The target is a DUF4254 domain-containing protein from Nocardia.

Target sequence: MLRSAHALAELHARRAELRDPLLLTEIDCRRGELVDDINEWVEQELPQHRNGASLHTESLGAVVDRMARSWVDANQAIDSDGPRSDKTHKHWYHLAELVDGYTDLVIDVAGGRRRLPEQ

Starting nanobody (VHH), numbered sequentially along the chain: AVQLQASGGGFVQPGGSLRLSCAASGFTSSIYAMGWFRQAPGKEREFVSAIIFIFGSTYYADSVKGRFTISRDNSKNTVYLQMNSLRAEDTATYYCAAKTSLYGFPYDEDVVSYWGQGTQVTVSS

Backbone model:
């Protein structure tokens, strides 16, 4: 799973530099493949949920893809506006929120208190 | 108990190399980033380098870019700082740092979650 998260971040970084619709479509297709890989890993590796586990409506692959995009945005803000700008602070705050949400989701799914959508 | 154990400091001549290591133990929260700060006598502590675990990104202070390389051993809870082409200005106590939150930037010491005890690096002819 960490390899797929790293690959998603690389794709988001390339995507941010491109304008050609055909190249953007190719990148988005590759992102979809990585999202599917993560979701397949979830189905095979995470434990059975308890009766009454709450449904999380977004797949884990989609959550990781959003974190990877947010991470790229935060790092690009550092490069363009510097580490202490309002833009950079805003993006890093958003990234931190997503990472906290991801961490809580994984803990709850592993503990059987939450379940993920079937794919 | 949470511990960051830094090691690998020493005495070296200008142009030489050292490799610092920092082993993390006792963490109950996820570690999102680890890195290095340094403090020379009479100076404020300054950022040196950091690595973000989830995305593998590395960051360096301008003064060390191209000379220092931070890395992580995924099979161990350990990060390394390879220091090449050392200069007298690199003489300092080097502190390992860990972040259990991504709030704040990797080189802002005010948002570091845990500090190690430091290891001395002395570069002198």
């Amino acid at each position: 799973m960490l390899r797929s998260a790293h690959a998603l971040a690389e794709l988001h970084a390339r995507r941010a530099e491109l304008r050609d619709p055909l190249l953007l479509t190719e990148i988005d297709c590759r992102r979809g493949e990585l999202v599917d890989d993560i979701n397949e890993w979830v189905e095979q590796e995470l434990p059975q949920h308890r009766n009454g586990a709450s449904l999380h409506t977004e797949s884990l692959g989609a959550v990781v893809d959003r974190m990877a995009r947010s991470w790229v945005d935060a790092n690009q803000a550092i490069d363009s506006d510097g580490p202490r700008s309002d833009k950079t602070h805003k993006h890093w705050y958003h990234l931190a929120e997503l990472v906290d949400g991801y961490t809580d989701l994984v803990i709850d799914v592993a503990g059987g208190r939450r379940r993920l959508p079937e794919q | 108990a949470v511990q960051l154990q830094a090691s690998g400091g020493g005495f070296v001549q200008p142009g030489g190399s050292l490799r610092l290591s920092c082993a993390a133990s006792g963490f109950t929260s996820s570690i999102y980033a680890m890195g290095w700060f340094r403090q020379a006598p009479g100076k404020e502590r300054e950022f040196v380098s950091a690595i973000i675990f989830i995305f593998g990104s590395t960051y360096y202070a301008d003064s060390v870019k191209g000379r220092f390389t931070i890395s992580r051993d995924n099979s161990k809870n350990t990060v390394y700082l390879q220091m090449n082409s050392l200069r007298a200005e690199d003489t300092a106590t080097y502190y390992c740092a860990a972040k259990t939150s991504l709030y704040g930037f990797p080189y802002d010491e005010d948002v570091v979650s845990y500090w190690g005890q430091g290891t001395q690096v002395t570069v002198s002819s």

Nothing here rests on a binding experiment: every structure and outcome is a computed prediction.

Step 1. What happens when the binder takes Gly56 to Asp and Ser57 to Gly in CDR2, along with Phe105 to Tyr in CDR3?

Result: The variant is strongly favored by the calculation over the start and becomes the reference, the design on which further substitutions are made and judged. The starting nanobody cannot be placed reliably on the target, but this one can. Tyr105 lies against target Thr88, His89 and Trp92 and hydrogen bonds to His89, including its backbone. Asp56 rests on target His6, and Gly57 grazes target Trp71. The new hydroxyl plausibly helps, although the three substitutions share the credit.

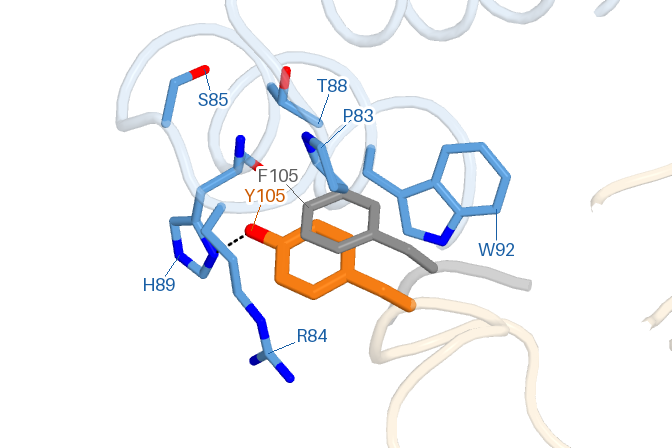
Phe105 to Tyr, with the old side chain in gray, the new one in orange and target residues, including Thr88, His89 and Trp92, in blue. Throughout, dashed lines are the polar contacts of just the one model drawn; only those that persist from model to model count as bonds in the text.

Step 2. How does Ser30 to Asp in CDR1 fare alongside Tyr105 to Asn and Pro106 to Thr?

Result: The calculation disfavors this set, so the reference stays. Asn105 hydrogen bonds to the backbone of target Pro83 but gives up the ring's contacts with Thr88, His89 and Trp92. Thr106 loses the proline's contact with target Trp92, and Asp30 loses a faint one with target Thr103. Binder Tyr59 gains packing against target Ile78 and Trp92, apparently too little to compensate.

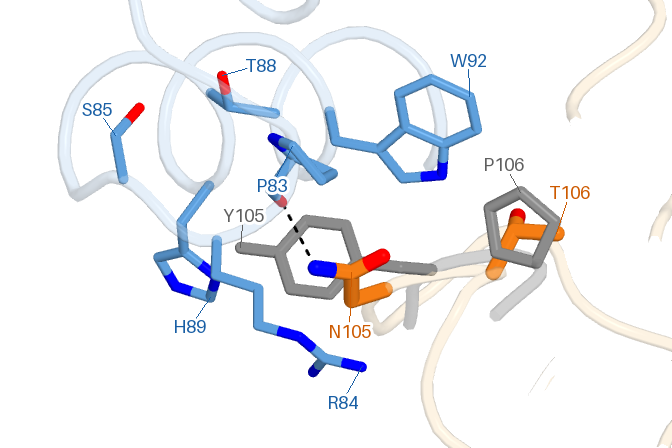
Tyr105 to Asn and Pro106 to Thr, near target Pro83, His89 and Trp92.

Step 3. What does Phe55 to Arg, in CDR2, do alone?

Result: It is strongly disfavored. In the reference, Phe55 sits among target Ala5, Ala9, Met67, Ala68 and Trp71, a nonpolar patch formed by helices. With arginine there, the binder has no dependable placement. A likely reason is that this patch suits a flat hydrophobic ring and offers nothing to offset a buried charge.

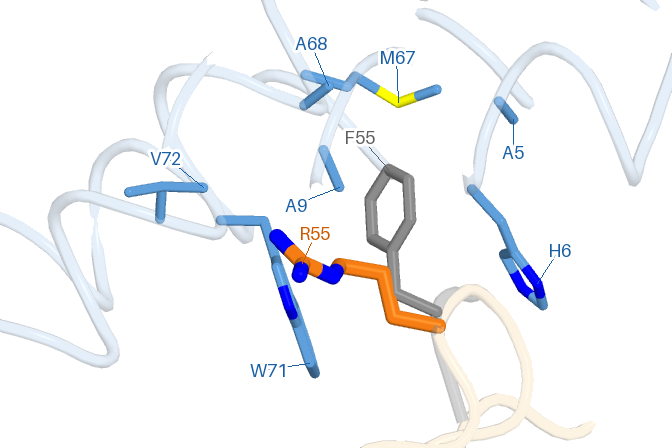
Phe55 to Arg, overlaid on the reference pose beside target Ala5, Ala9, Met67 and Trp71.

Step 4. What about Ile54 to Met, Phe55 to Val and Asp56 to Asn together?

Result: The calculation strongly disfavors the trio, and the modelled complex becomes uncertain. In the reference, Ile54 leans on target Met67 and Trp71, both of which Phe55 also touches, while Asp56 meets target His6. Valine is nonpolar but may be too short to cover the ring's patch, though its effect cannot be separated from those of its neighbors.

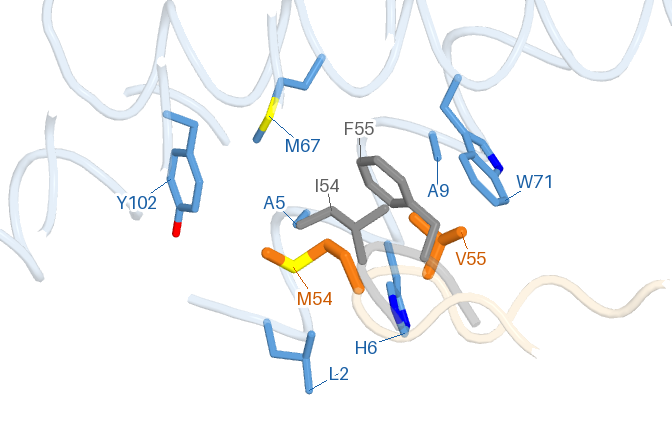
Phe55 to Val and Ile54 to Met, overlaid on the reference pose near target Ala5, Met67 and Trp71.

Step 5. How do Ile52 to Val, Asp56 to Gly and Tyr105 to Phe compare with the reference?

Result: This combination is favored by the calculation, and all three substitutions carry forward. Val52 keeps the isoleucine's contacts with target Trp71 and Trp92, while Gly56 lets go of target His6. Phe105 has no hydrogen bonds to target His89 and settles against Ile78, Pro83 and Trp92. Binder Tyr59 also reaches that tryptophan. These mixed gains and losses do not clearly explain the improvement.

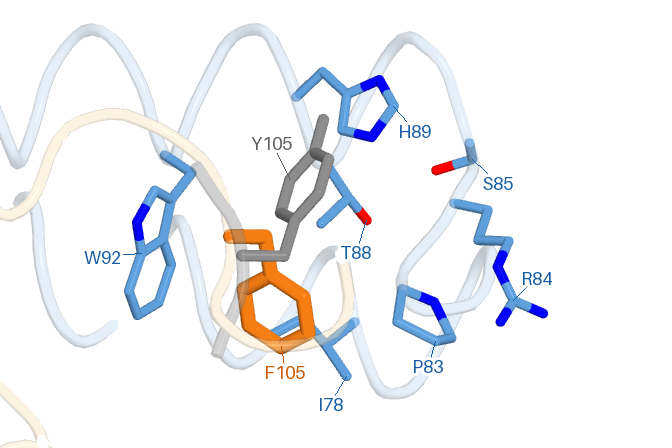
Tyr105 to Phe, among target Ile78, Pro83, His89 and Trp92.

Step 6. What is the effect of Tyr103 to Leu in the binder's CDR3?

Result: This single substitution is strongly disfavored. Tyrosine spans target Tyr93, Ala96 and Glu97, whereas leucine reaches only the first two. Elsewhere, binder Ile54 loses its packing with target Trp71, and binder Leu102 with target Trp92. The longer aromatic side chain may therefore help seat both loops.

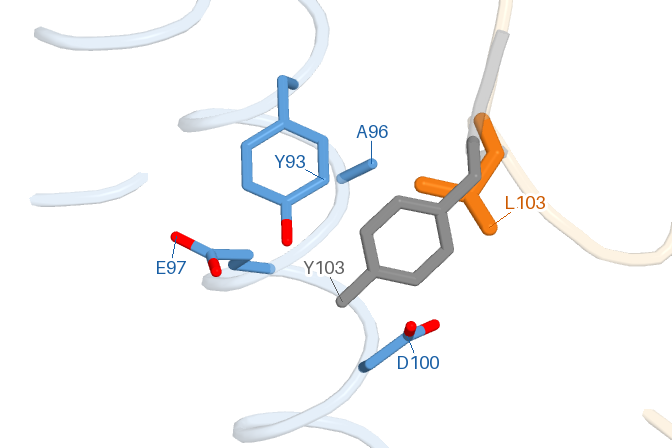
Tyr103 to Leu, facing target Tyr93, Ala96, Glu97 and Asp100.

Step 7. What follows from Tyr32 to Ser, Phe55 to Ile and Pro106 to Leu, one in each CDR?

Result: The calculation strongly disfavors them and finds no convincing way to dock the binder. In the reference, Tyr32 touches target Val99 and hydrogen bonds to target Thr103, Phe55 covers its nonpolar patch, and Pro106 rests on target Trp92. Isoleucine may be a poor stand-in for the ring at 55, but any of the three could contribute.

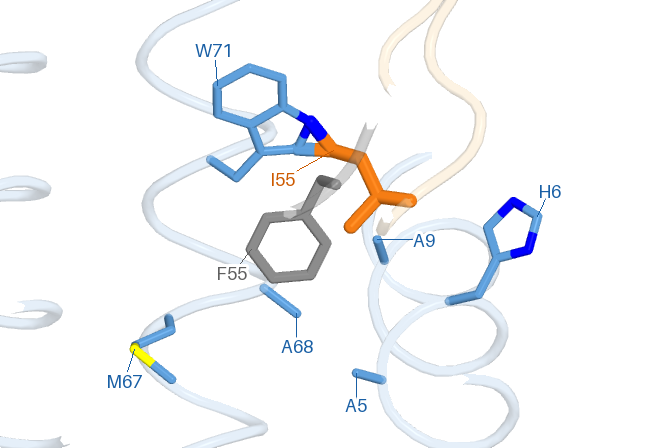
Phe55 to Ile, with target Ala5, Ala9, Met67, Ala68 and Trp71.

Step 8. How does the binder respond to Val52 to Ile, Tyr103 to Asp and Ser113 to Asp?

Result: The variant is strongly disfavored, with no trustworthy binding geometry. Ile52 was compatible with an earlier reference, and Ser113 has no lasting target contact, so suspicion falls on Asp103. It removes the ring lying along target Tyr93, Ala96 and Glu97, and would bring a negative charge near the target's acidic Glu97 and Asp100.

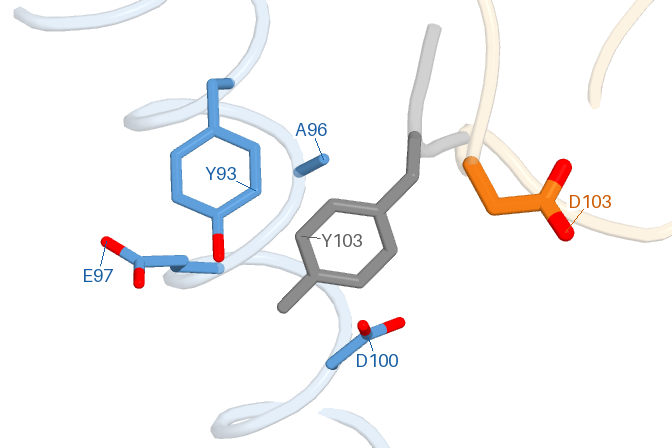
Tyr103 to Asp, beside target Tyr93, Ala96, Glu97 and Asp100.

Step 9. What comes of Tyr32 to Gln, Ser101 to Gly and Gly104 to Pro?

Result: The calculation is essentially indifferent, and the reference is kept. Gln32 only brushes target Val99 and lacks the hydrogen bond to target Thr103. Position 101 makes no steady contact either way, and Pro104 skims target His89 and Trp92. Binder Tyr103 trades target Ala96 and Glu97 for His89 and Trp92, hydrogen bonding to the histidine, while binder Tyr59 leaves the tryptophan. Gains may balance losses, and Tyr32 appears replaceable in this setting.

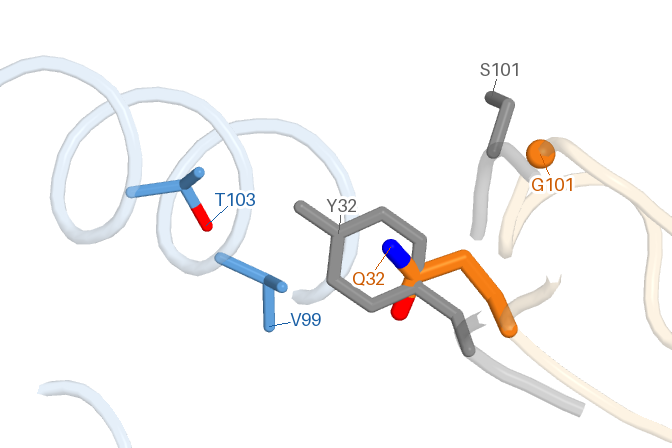
Tyr32 to Gln and Ser101 to Gly, with target Val99 and Thr103.

Step 10. What if CDR3 takes Leu102 to Tyr, Phe105 to Asp and Tyr107 to Thr?

Result: These substitutions are strongly disfavored by the calculation, even though many contacts survive. Tyr102 still lies on target Trp92, Leu95, Ala96 and Val99, but its backbone no longer hydrogen bonds to Trp92. Asp105 gains a bond to the backbone of target Arg84, perhaps at the cost of placing a charge among Ile78, Pro83 and Trp92. Thr107 scarcely reaches target Pro83, and binder Val52, Ile54 and Tyr103 each lose a contact.

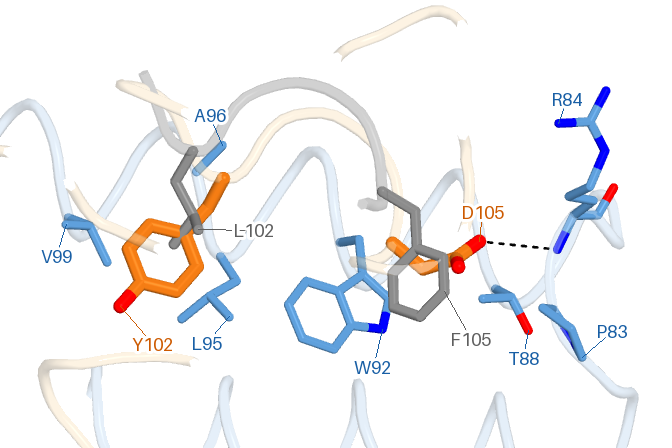
Leu102 to Tyr and Phe105 to Asp, near target Pro83, Arg84, Trp92 and Val99.

Step 11. Where do Phe55 to Tyr, Tyr59 to His and Phe105 to Tyr leave the design?

Result: The calculation strongly disfavors it, and its position on the target is unresolved. Tyr105 was accommodated in step 1, which points toward the CDR2 substitutions. A hydroxyl at 55 may fit badly in the nonpolar patch, and His59 may be too short to reproduce the tyrosine's hydrogen bond to target Asn75 and contact with Trp92.

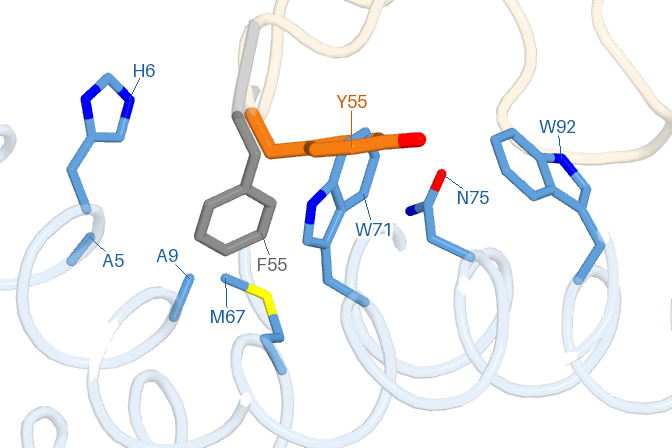
Phe55 to Tyr, overlaid on the reference pose with target Ala5, Ala9, Met67 and Trp71.

Step 12. How do Tyr59 to Ser, Tyr103 to Arg and Phe105 to Tyr perform?

Result: The set is strongly disfavored. Arg103 forms a salt bridge with target Asp100 but abandons Tyr93, Ala96 and Glu97. Ser59 loses target Asn75 and Trp92, and Tyr105 touches only that tryptophan. Binder Phe55 also slips from target Ala9, and binder Leu102 loses its backbone hydrogen bond. One new charge pair seems insufficient to replace so much packing.

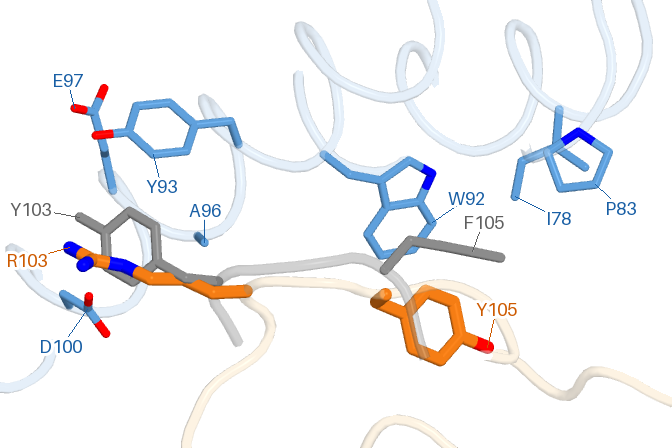
Tyr103 to Arg and Phe105 to Tyr, with target Trp92, Tyr93, Glu97 and Asp100.

Step 13. What does Phe105 to Tyr do by itself?

Result: It is favored by the calculation and joins the reference. The ring moves from target Ile78 and Pro83 to Thr88, His89 and Tyr93, keeps Trp92, and gains a hydrogen bond to the His89 backbone. Nearby, binder Tyr107 bonds to the backbone of target Pro83, and binder Asp108 forms a salt bridge with target Arg84. In CDR2, Ile54 exchanges target Trp71 for Met67, and Val52 loses target Trp92.

The hydroxyl is the only chemical difference, and it plausibly anchors CDR3 in a better position. This suggests that the gain in step 5 came from the substitutions at 52 or 56.

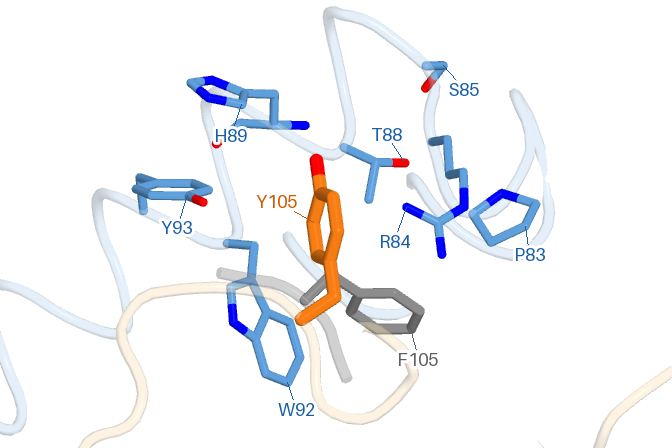
Phe105 to Tyr, beside target Thr88, His89, Trp92 and Tyr93.

Step 14. What happens with Val52 to Trp, Tyr103 to Ile and Tyr105 to Leu?

Result: The calculation strongly disfavors this variant, and no reliable complex emerges. Tryptophan may crowd the spot where Val52 meets target Trp71. The other substitutions remove two rings that together cover the target from Thr88 to Glu97, and a leucine side chain cannot hydrogen bond to target His89.

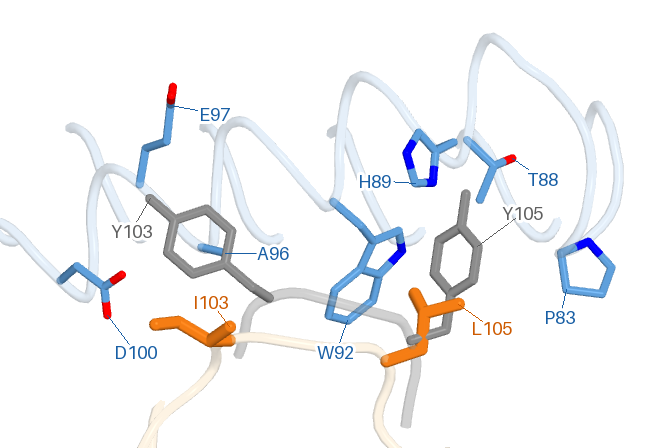
Tyr105 to Leu and Tyr103 to Ile, near target His89, Trp92, Ala96 and Glu97.

Step 15. How do Gly56 to Glu, Gly104 to Tyr and Tyr107 to Met fare?

Result: They are disfavored. Glu56, like the glycine, only grazes target His6. Tyr104 touches target His89 but loses the glycine's backbone hydrogen bonds to Trp92 and Tyr93, while Met107 releases target Pro83 and Arg84. Binder Leu102 loses its backbone bond as well. New contacts, including a hydrogen bond from binder Tyr103 to target Asp100, apparently fail to make up the difference.

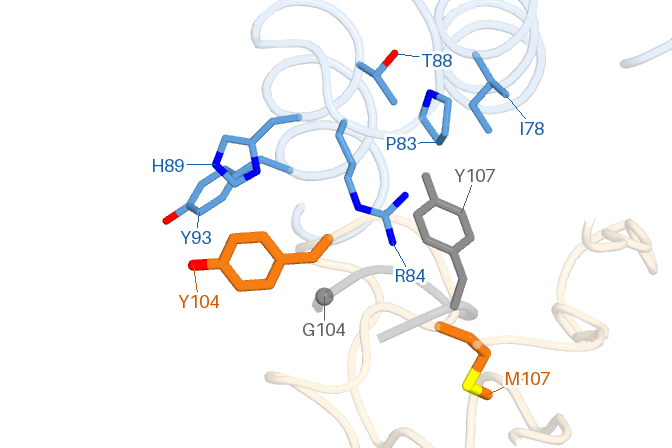
Tyr107 to Met and Gly104 to Tyr, with target Pro83, Arg84, His89 and Tyr93.

Step 16. What do Tyr32 to Gly, Tyr103 to Trp and Tyr105 to Phe do together?

Result: The combination is strongly disfavored by the calculation. Gly32 loses target Val99 and Thr103. Trp103 gains a hydrogen bond to target Asp100 but leaves Tyr93. Phe105 still packs broadly, yet lacks the bond to target His89, and binder Tyr107 loses its bond to target Pro83 and its contact with Arg84. Step 13 suggests that removing the hydroxyl at 105 accounts for part of the decline.

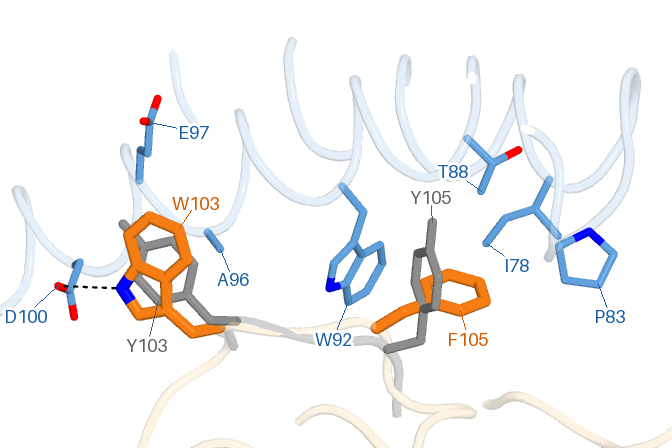
Tyr105 to Phe and Tyr103 to Trp, among target Ile78, Pro83, Trp92, Glu97 and Asp100.

The best design overall comes from step 13. It differs from the start by Ile52 to Val, Ser57 to Gly and Phe105 to Tyr, and is strongly favored over it, with a moderately confident predicted interface.

Final sequence: AVQLQASGGGFVQPGGSLRLSCAASGFTSSIYAMGWFRQAPGKEREFVSAIVFIFGGTYYADSVKGRFTISRDNSKNTVYLQMNSLRAEDTATYYCAAKTSLYGYPYDEDVVSYWGQGTQVTVSS

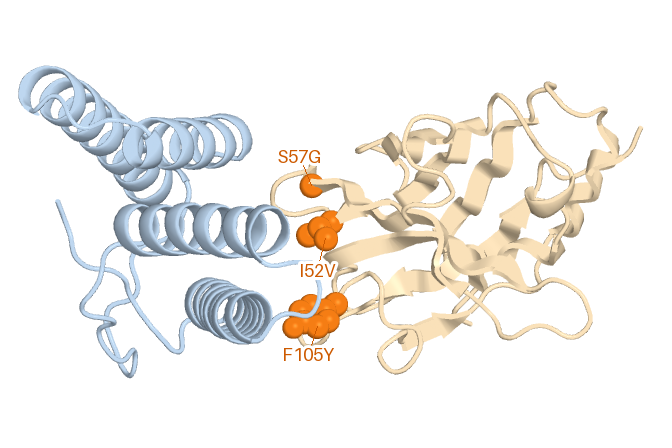
The whole final complex, with the target in pale blue, the binder in pale orange and side chains that differ from the start as orange spheres.

The predictions favor a binder that holds this target with both CDR2 and CDR3. In CDR2, they favor Phe55 on the nonpolar patch of target Ala5, Ala9, Met67, Ala68 and Trp71. Modest hydrophobic side chains at 52 and 54 accompany it, with glycines at 56 and 57 and a Tyr59 that hydrogen bonds to target Asn75, although none of these supporting positions is tested alone.

In CDR3, the clearest preferences are Tyr103 along target Tyr93, Ala96 and Glu97, and Tyr105 against target Trp92 with a bond to the His89 backbone. Binder Leu102 and Gly104 add backbone hydrogen bonds, Pro106 adds packing, and Tyr107 and Asp108 hold the target loop at Pro83 and Arg84. Tyr32 in CDR1 contributes contacts but looks more negotiable.

For predicted binding, the main things to avoid are charged or aliphatic replacements for the rings at 55, 103 and 105, and substitutions that disturb the backbone hydrogen bonds of CDR3. Even swaps between aromatic residues deserve care, since Tyr55 and Trp103 appear only in strongly disfavored combinations.